Engineer: The target is a CDGSH-type Zn-finger protein from Actinomycetes, possibly one domain of it: MFHPDRDEVAHYYRFQELKLGRRYQRGDTPASGPTGEAIGYDADGVHPMRPNPRLTDHPEGHPIRVAQEEFNHTYCAVLHLLEQAFNGSPRMLAVATGTMYALKAQATALMQMPEDDGRTAGPTFDYVAPSSRRWAVGETQRVAVLPNGPYVVYGRVPLRRKLKIVSENNDSLTWQSGLEIETEDTYALCRCGQSGSKPFCDGTHAVVGFDGKEASLMPPYRELQHVHDAVDISAQRVGELCIHAAFCIGRTRPIAKMLADTGDSDVRSDVMGRIDHCPSGSYSYALSRGGESIEPDLPRAISVLEEEDGQASALWITGGLPVHRADGQSLETRNRVTLCRCGHSANKPLCDGTHREIKFSEQ

The starting binder is: MSEKIKISEEIQKKIDYILKLIEKKFDDDDDDPDIQYYQEILRILIENIEKSNDLEEIVEYLIQLLGVYAYLLVSKARKLL

Backbone model:
């Protein structure tokens, strides 16, 4: 549950019991600018609020460190409020917490990045403009895989780029959204990896004789999943869906090791946040074995993924957008799907991470 | 549908505390157009929070507010380097 050394009490899987703040010691308060001790506990002194530990190498008083400490303090106040807001809804609390972790990861990335020539992200407004929630089903939004050809996208599905952001320790943190890419109502995305107009198809697949033969349709996720029960969480994984985005592993702490420690709510919340960033949904979780899977709230959209160094990656299909295979079958409809665009996946139409090995390029 | 969660006096105090923390930084004069733009977005989000009686809606605005707040904090900090 809550632990005295956690600043992230608001990872909030203490929603059954609000014992979180009672184990904080007063000396665990974060350093803030003027006080040297953090402002301490929440505004009313009911529960301790701890900003995240130092996430930067800057000395005390450095402007970036001060900014980080001020952000962390306010972040923790909002997380505490989320616990109260969604106290009676474990599912909603988990979704909101995943969103907060994504935001913290984006803020951390911003604080670590040097000023840049135009790739500096302003705040993403994915959470401000939920226009994807208004997509009507009058024109059925869907993706069709053409034999030996592109993906055809129907129904004016939004398209944008997303860049993977890593920490200064090279751990995957989050996805940073680029500008929306202008499209027609129906458009075609390169699957062969050879288009001169990526991400769009330009017909090169026919010229190069692209062999788009699909792998056998996978059984449903629930039939393939390996389940790992842990304290107050059950993690599920289908390895065949992995694209090596590496949110579930880190240089220091893979989820597989962290699951032994999910009695600590800091660890459990971190696990949930990392799982929510997995673009293929190879990992998912429930609050208990056999329970309903909990997923991040993602728009019905397509994202052209880029690796942390800008190298081309998969297509990310979100929000339950249906995908129809070239053989006439449909993929299981899932909130997170990753499709091959490099032309070399062994699990077509699904991405299997081969794009990284072949150093797939937009060129 | 779920019903809107009533905003208790305790919850309102927490909302007010959060807004006060953010408004403290909001009072700085800055002639940088990019900072002025995001300060205006911050002001709009605060206004939306103050108008809302729906706690789930307020939380969604607060999350967005945090994103803008992080950007403004870092941008101002970098001007001191």
């Amino acid at each position: 549950m809550f632990h005295p050394d956690r600043d992230e009490v608001a990872h909030y899987y203490r929603f059954q019991e609000l014992k979180l703040g009672r184990r904080y010691q007063r000396g665990d308060t974060p350093a803030s600018g003027p006080t040297g001790e953090a402002i301490g506990y929440d505004a009313d002194g009911v529960h301790p609020m701890r900003p995240n530990p130092r996430l930067t190498d800057h000395p005390e008083g450095h402007p970036i460190r001060v900014a980080q400490e001020e952000f962390n303090h306010t972040y923790c106040a909002v997380l505490h409020l989320l616990e109260q807001a969604f106290n009676g809804s474990p599912r909603m609390l988990a979704v909101a917490t995943g969103t907060m972790y994504a935001l913290k990861a984006q803020a951390t990335a911003l604080m670590q990045m040097p000023e840049d020539d135009g790739r500096t992200a302003g705040p993403t407004f994915d959470y401000v403009a939920p226009s994807s929630r208004r997509w009507a089903v009058g024109e059925t939004q869907r993706v069709a895989v053409l034999p030996n050809g592109p993906y055809v996208v129907y129904g004016r599905v939004p398209l944008r780029r997303k860049l993977k952001i890593v920490s200064e320790n090279n751990d995957s943190l989050t996805w940073q959204s680029g500008l929306e890419i202008e499209t027609e109502d129906t458009y075609a995305l390169c699957r062969c990896g050879q288009s001169g107009s990526k991400p769009f198809c330009d017909g090169t697949h026919a010229v190069v004789g692209f062999d788009g033969k699909e792998a056998s349709l996978m059984p449903p996720y629930r039939e393939l999943q390996h389940v790992h029960d842990a304290v107050d969480i059950s993690a599920q994984r289908v390895g065949e869906l992995c694209i090596h985005a590496a949110f579930c592993i880190g240089r220091t702490r893979p989820i597989a090791k962290m699951l032994a420690d999910t009695g600590d709510s800091d660890v459990r919340s971190d696990v949930m946040g990392r799982i929510d960033h997995c673009p293929s949904g190879s990992y998912s979780y429930a609050l208990s074995r056999g329970g309903e899977s909990i997923e991040p709230d993602l728009p019905r959209a397509i994202s052209v993924l880029e690796e942390e160094d800008g190298q081309a990656s998969a297509l990310w299909i979100t929000g339950g957008l249906p995908v129809h295979r070239a053989d006439g079958q449909s993929l299981e409809t899932r909130n997170r799907v990753t499709l091959c665009r490099c032309g070399h996946s062994a699990n077509k139409p699904l991405c299997d991470g081969t794009h990284r090995e072949i150093k797939f390029s937009e060129q | 549908m779920s019903e809107k969660i009533k905003i208790s006096e305790e919850i309102q105090k927490k909302i007010d505390y959060i807004l006060k923390l953010i408004e403290k930084k909001f009072d700085d004069d800055d002639d940088d157009p990019d900072i002025q733009y995001y300060q205006e977005i911050l002001r709009i989000l605060i206004e939306n929070i103050e108008k809302s009686n729906d706690l789930e809606e307020i939380v969604e605005y607060l999350i967005q507010l945090l994103g803008v707040y992080a950007y403004l904090l870092v941008s101002k900090a970098r001007k001191l380097l």

Analyst: All structures and outcomes here are computed, not measured.

Engineer: The first candidate is K14L, in binder helix 1. Lys14 hydrogen-bonds to target His80 and rests against Gln84. Is it predicted to out-bind the starting design?

Analyst: No, it falls far short. Leu14 meets target Val78, Leu81 and Leu82, but the binder moves, and its Leu21 and Leu66 lose contacts. Replacing a polar anchor with a greasy side chain probably pulls the helix out of register.

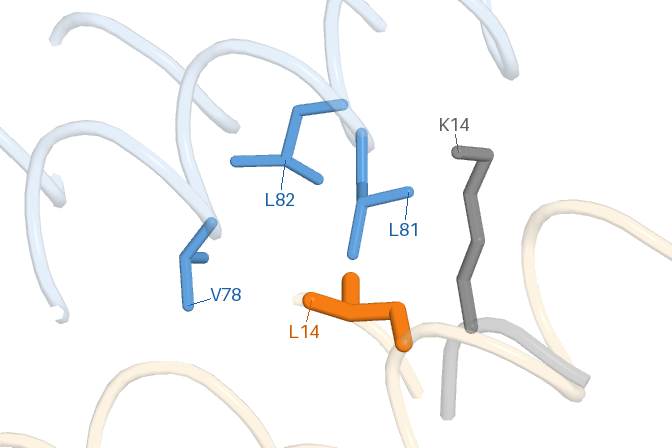
K14L beside target Val78, Leu81 and Leu82, with the old side chain gray, the new one orange and target residues blue. These views use one predicted model apiece and draw its polar contacts as dashes; some don't hold up in repeat predictions, and the text doesn't count them.

Engineer: The start remains the parent. Take E56K, L66D and A70K, in helix 3. Glu56 touches target Phe86, Ala70 touches Phe71, and Leu66 sits among Phe71, Thr74, Tyr75, Val78, Met100 and Leu103. Characterise the predicted outcome.

Analyst: Severely impaired binding, with no reliable placement on the target. Burying aspartate in that hydrophobic pocket is a likely cause, though the edits aren't separated.

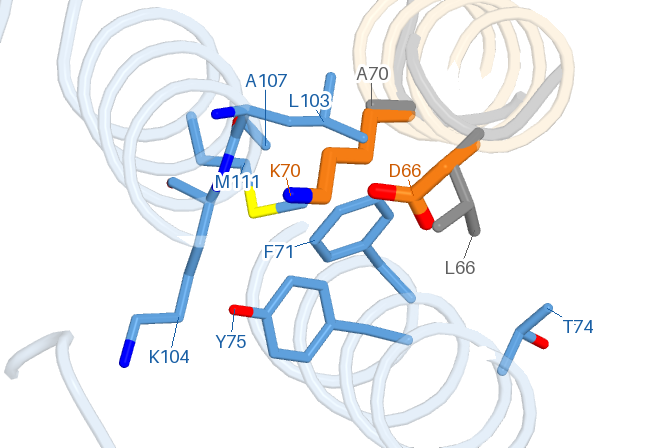
L66D and A70K near target Phe71, Tyr75, Leu103 and Ala107.

Engineer: In helix 3, Val59 contacts target Leu82 and Phe86, while Leu62 grazes Val78 and Leu81. Do V59I and L62Q make a better binder in the model?

Analyst: No, a far worse one, whose position is uncertain. Isoleucine may crowd the site, or glutamine may be too polar for those neighbours.

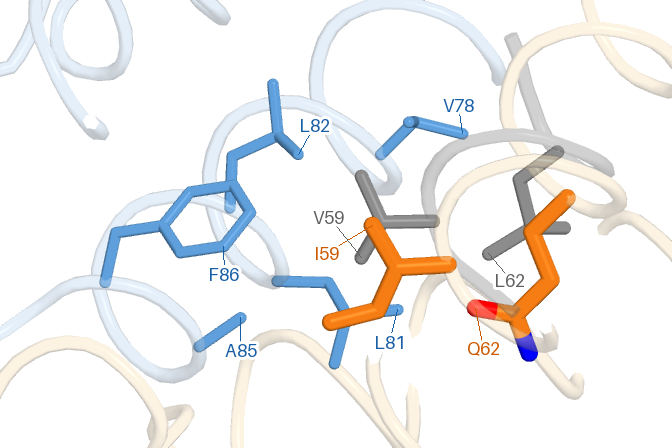
V59I and L62Q near target Val78, Leu81, Leu82 and Phe86.

Engineer: Tyr71, also in helix 3, lies against target Leu110 and Pro123. Can Y71Q be expected to out-bind the parent?

Analyst: Yes, it can, and it becomes the parent. Gln71 keeps Leu110 and exchanges Pro123 for Tyr127 as the binder shifts. A slimmer, flexible side chain may let the helix settle more comfortably.

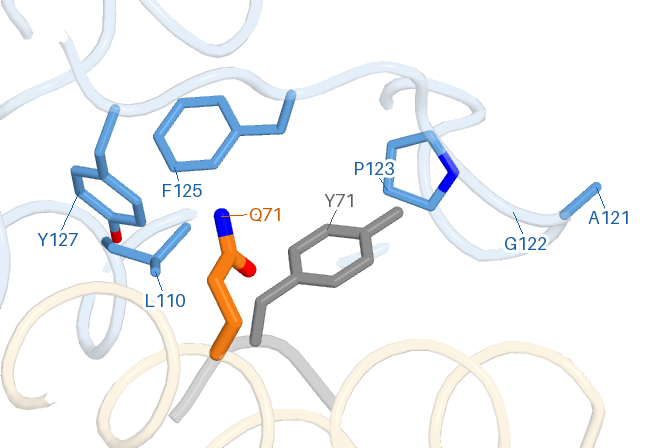
Y71Q with target Leu110, Pro123 and Tyr127.

Engineer: Next come I15L and K20Q in helix 1, and Y37F in helix 2. Ile15 touches target Leu81, Lys20 has no consistent partner, and Tyr37 brushes Pro123. What is the computed outcome?

Analyst: Essentially unchanged binding, so the parent stays. Leu15 keeps target Leu81, Gln20 remains free, and Phe37 skims Tyr13. The binder moves and its Leu73 loses Ala67, but these conservative or peripheral edits seem to matter little overall.

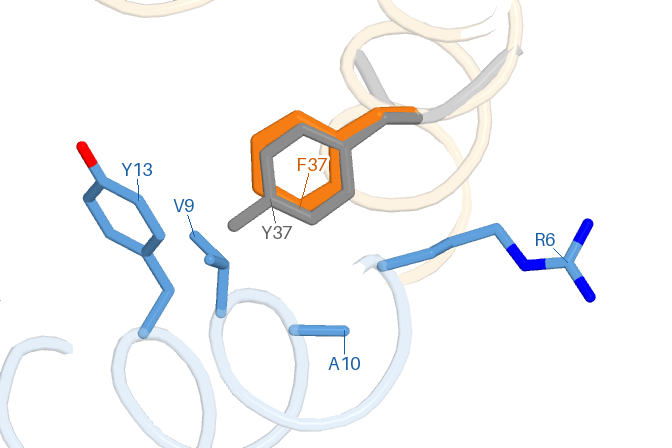
Y37F near target Arg6, Val9, Ala10 and Tyr13.

Engineer: Consider Y37Q with A70R. Tyr37 only brushes target Pro123, while Ala70 fits against Phe71 and Ala107. Is this predicted to be a better binder?

Analyst: No, a worse one. Gln37 finds no lasting partner. Arg70 keeps alanine's neighbours, reaches target Leu110 and hydrogen-bonds to Gln106, yet binder Glu56, Gln71 and Leu73 all lose contacts. Arginine's bulk may displace the helix, although Y37Q could contribute.

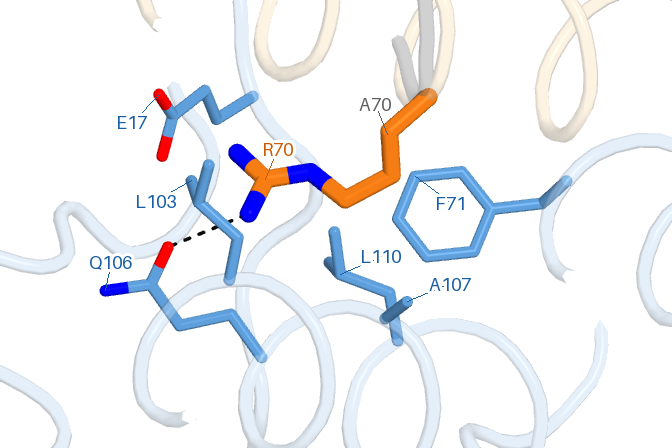
A70R among target Phe71, Gln106, Ala107 and Leu110.

Engineer: Now D34S in helix 2, with Q64V and L73F in helix 3. Asp34 grazes target Arg119, Gln64 has no regular contact, and Leu73 meets Ala67, Glu70 and Phe71. Can this out-bind the parent in the prediction?

Analyst: No, it falls far short, and no dependable arrangement emerges. Leu73 is the most engaged of the three, so crowding by phenylalanine is a plausible but unproven cause.

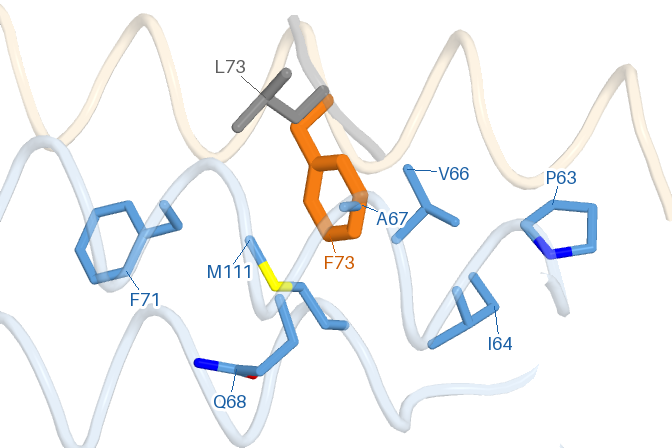
L73F near target Ile64, Ala67 and Phe71.

Engineer: At the end of helix 3, Arg78 hydrogen-bonds to the backbone of target Leu110 and Met113 and leans on Glu115. Characterise the modelled outcome of R78K.

Analyst: Binding is about the same, and the edit isn't kept. The binder shifts, and Lys78 gives up those bonds for a glancing contact with target Ile64. The contacts don't explain why this costs so little.

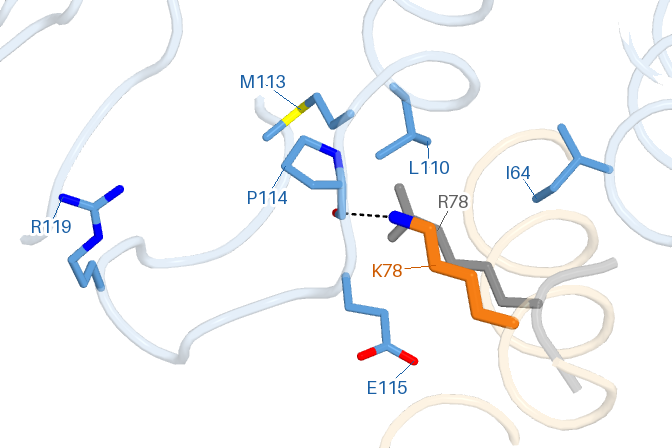
R78K with target Ile64, Leu110, Met113 and Glu115.

Engineer: What about I11F, E56V and Y69N? In this parent, Ile11 of helix 1 touches target Gln84 and Ala85. In helix 3, Glu56 touches Met92, and Tyr69 covers Phe71 and Thr74. Do they improve predicted binding?

Analyst: No, they make it far worse, and the model cannot place the binder with confidence. Asparagine probably cannot replace tyrosine's broad ring, but the other edits may share the blame.

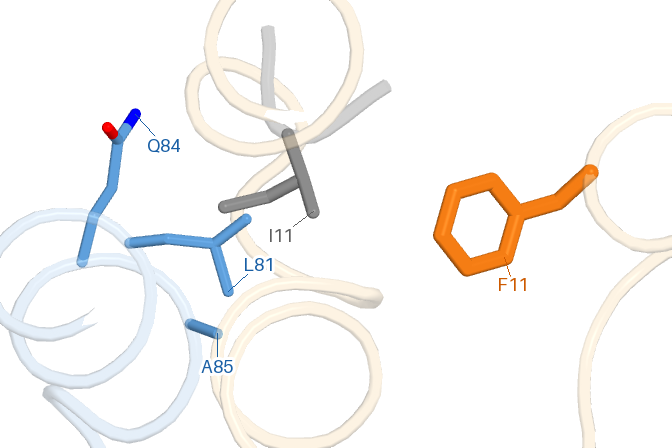
I11F near target Leu81, Gln84 and Ala85.

Engineer: Take I11Q with I63F. Ile11 contacts target Gln84 and Ala85, and Ile63 in helix 3 contacts Thr99, Met100 and Trp135. Is the pair expected to out-bind the parent?

Analyst: Yes, and both edits carry forward. The binder resettles, with Gln11 against target Leu81, though its Leu73 loses Ala67. Phe63 leaves Trp135, keeps Thr99 and Met100, and adds Leu82, Ala96 and Leu103. The ring plausibly fills that hydrophobic hollow better, but neither edit is tested alone.

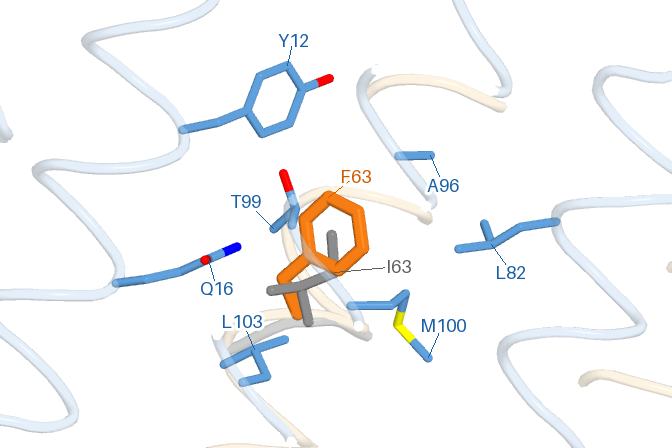
I63F among target Leu82, Ala96, Thr99, Met100 and Leu103.

Engineer: Ile18 in helix 1 nestles against target Ala77, Val78 and Leu81. What is the predicted outcome of I18W?

Analyst: Greatly impaired binding. Trp18 touches target Ala77, His80 and Leu81 and hydrogen-bonds to Gln84. The displaced binder gains contacts elsewhere, but its Gln11 and Lys14 leave target Leu81, and its Tyr17 loses a hydrogen bond to His73. Tryptophan seems too large for this spot.

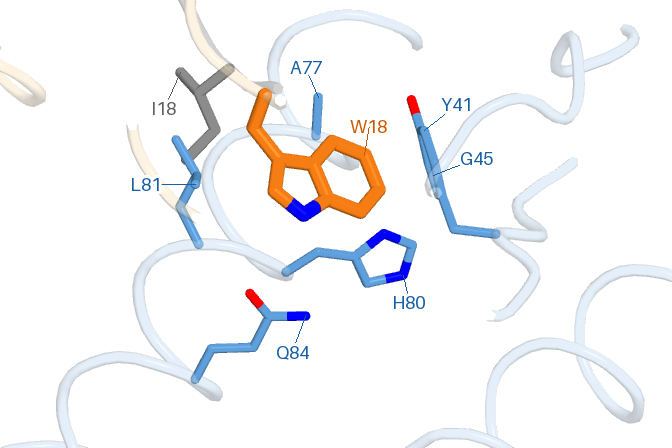
I18W with target Ala77, His80, Leu81 and Gln84.

Engineer: Next are Y37F, E56L and E60I. Glu56 touches target Met92, while Tyr37 and helix 3's Glu60 have no persistent partners. Does the model make this a better binder?

Analyst: Yes, it does, and this becomes the parent. Leu56 lies against target Phe86, while Phe37 and Ile60 stay unengaged. As the binder adjusts, its Leu73 regains Ala67 and its Leu55 loses Phe86. Leucine likely suits that aromatic neighbour better than glutamate does, though the gain belongs to the trio.

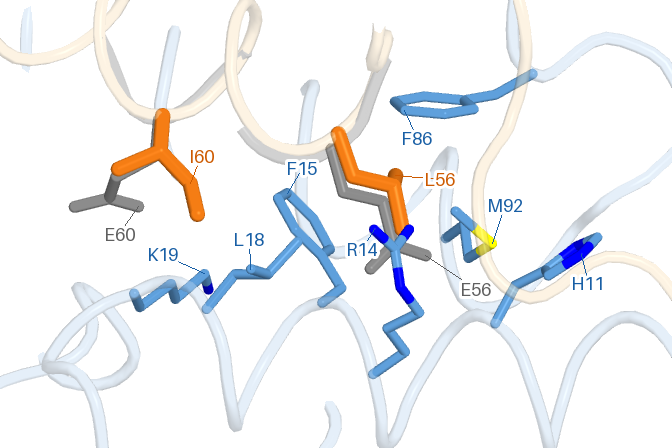
E56L and E60I near target Phe15, Leu18, Phe86 and Met92.

Engineer: Then F37L, L56N and L81Y. Phe37 is unengaged, Leu56 contacts target Phe86, and the binder's own Leu81, in its tail, contacts Pro63. Is this predicted to out-bind the parent?

Analyst: No, it falls short. Leu37 stays free, and Tyr81 spreads over target His62, Pro63 and Ile64. However, Asn56 only skims Phe86, and binder Leu66 loses Leu103 as the chain moves. Weaker hydrophobic contact in helix 3 may outweigh the tail's gains.

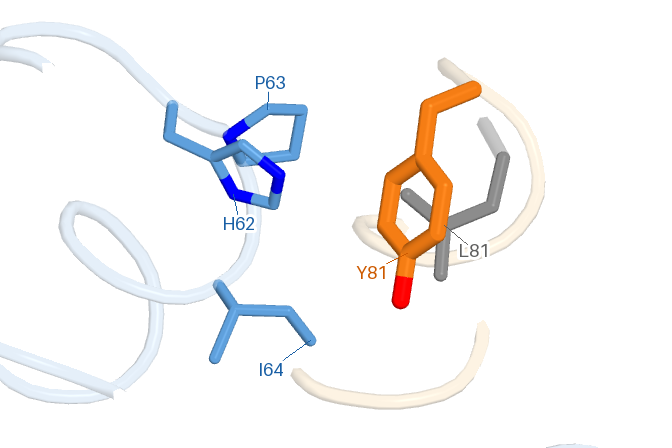
L81Y beside target His62, Pro63 and Ile64.

Engineer: Which design is best overall?

Analyst: The one carrying I11Q, Y37F, E56L, E60I, I63F and Y71Q, predicted to bind far better than the start: MSEKIKISEEQQKKIDYILKLIEKKFDDDDDDPDIQFYQEILRILIENIEKSNDLLEIVIYLFQLLGVYAQLLVSKARKLL

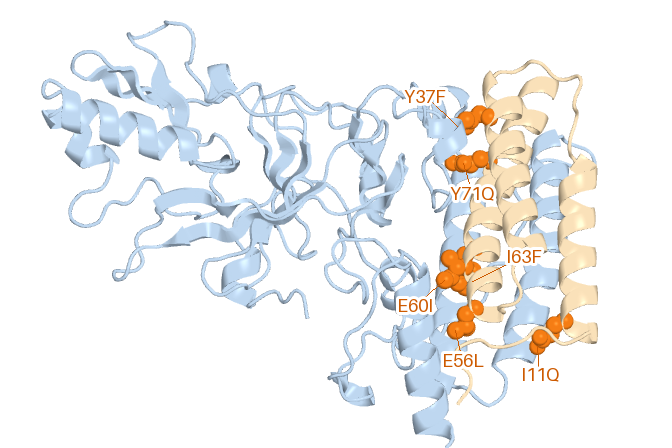
The final complex, with the target pale blue, the binder pale orange and side chains that differ from the start as orange spheres.

Engineer: What does this target want from a binder?

Analyst: The predictions favor a hydrophobic stripe along binder helix 3. Leu56 and Val59 meet target Phe86, Phe63 and Leu66 fill the surface around Met100 and Leu103, and Tyr69, a small Ala70 and Leu73 surround Phe71. At binder position 71, glutamine is preferred to tyrosine.

On helix 1, they favor a modest aliphatic residue at 18, with polar partners nearby: binder Gln11 bonds to target Gln84, Tyr17 to His73, and Lys25 forms a salt bridge with Glu70. Binder Lys14 is worth keeping, while Arg78 tolerates lysine.

They argue against leucine at 14 and tryptophan at 18. Less certainly, since those edits come in groups, they discourage charged or polar replacements at 62, 66 and 69, and extra bulk at 70 and 73. New local contacts can be a poor trade when they unseat the rest of the interface.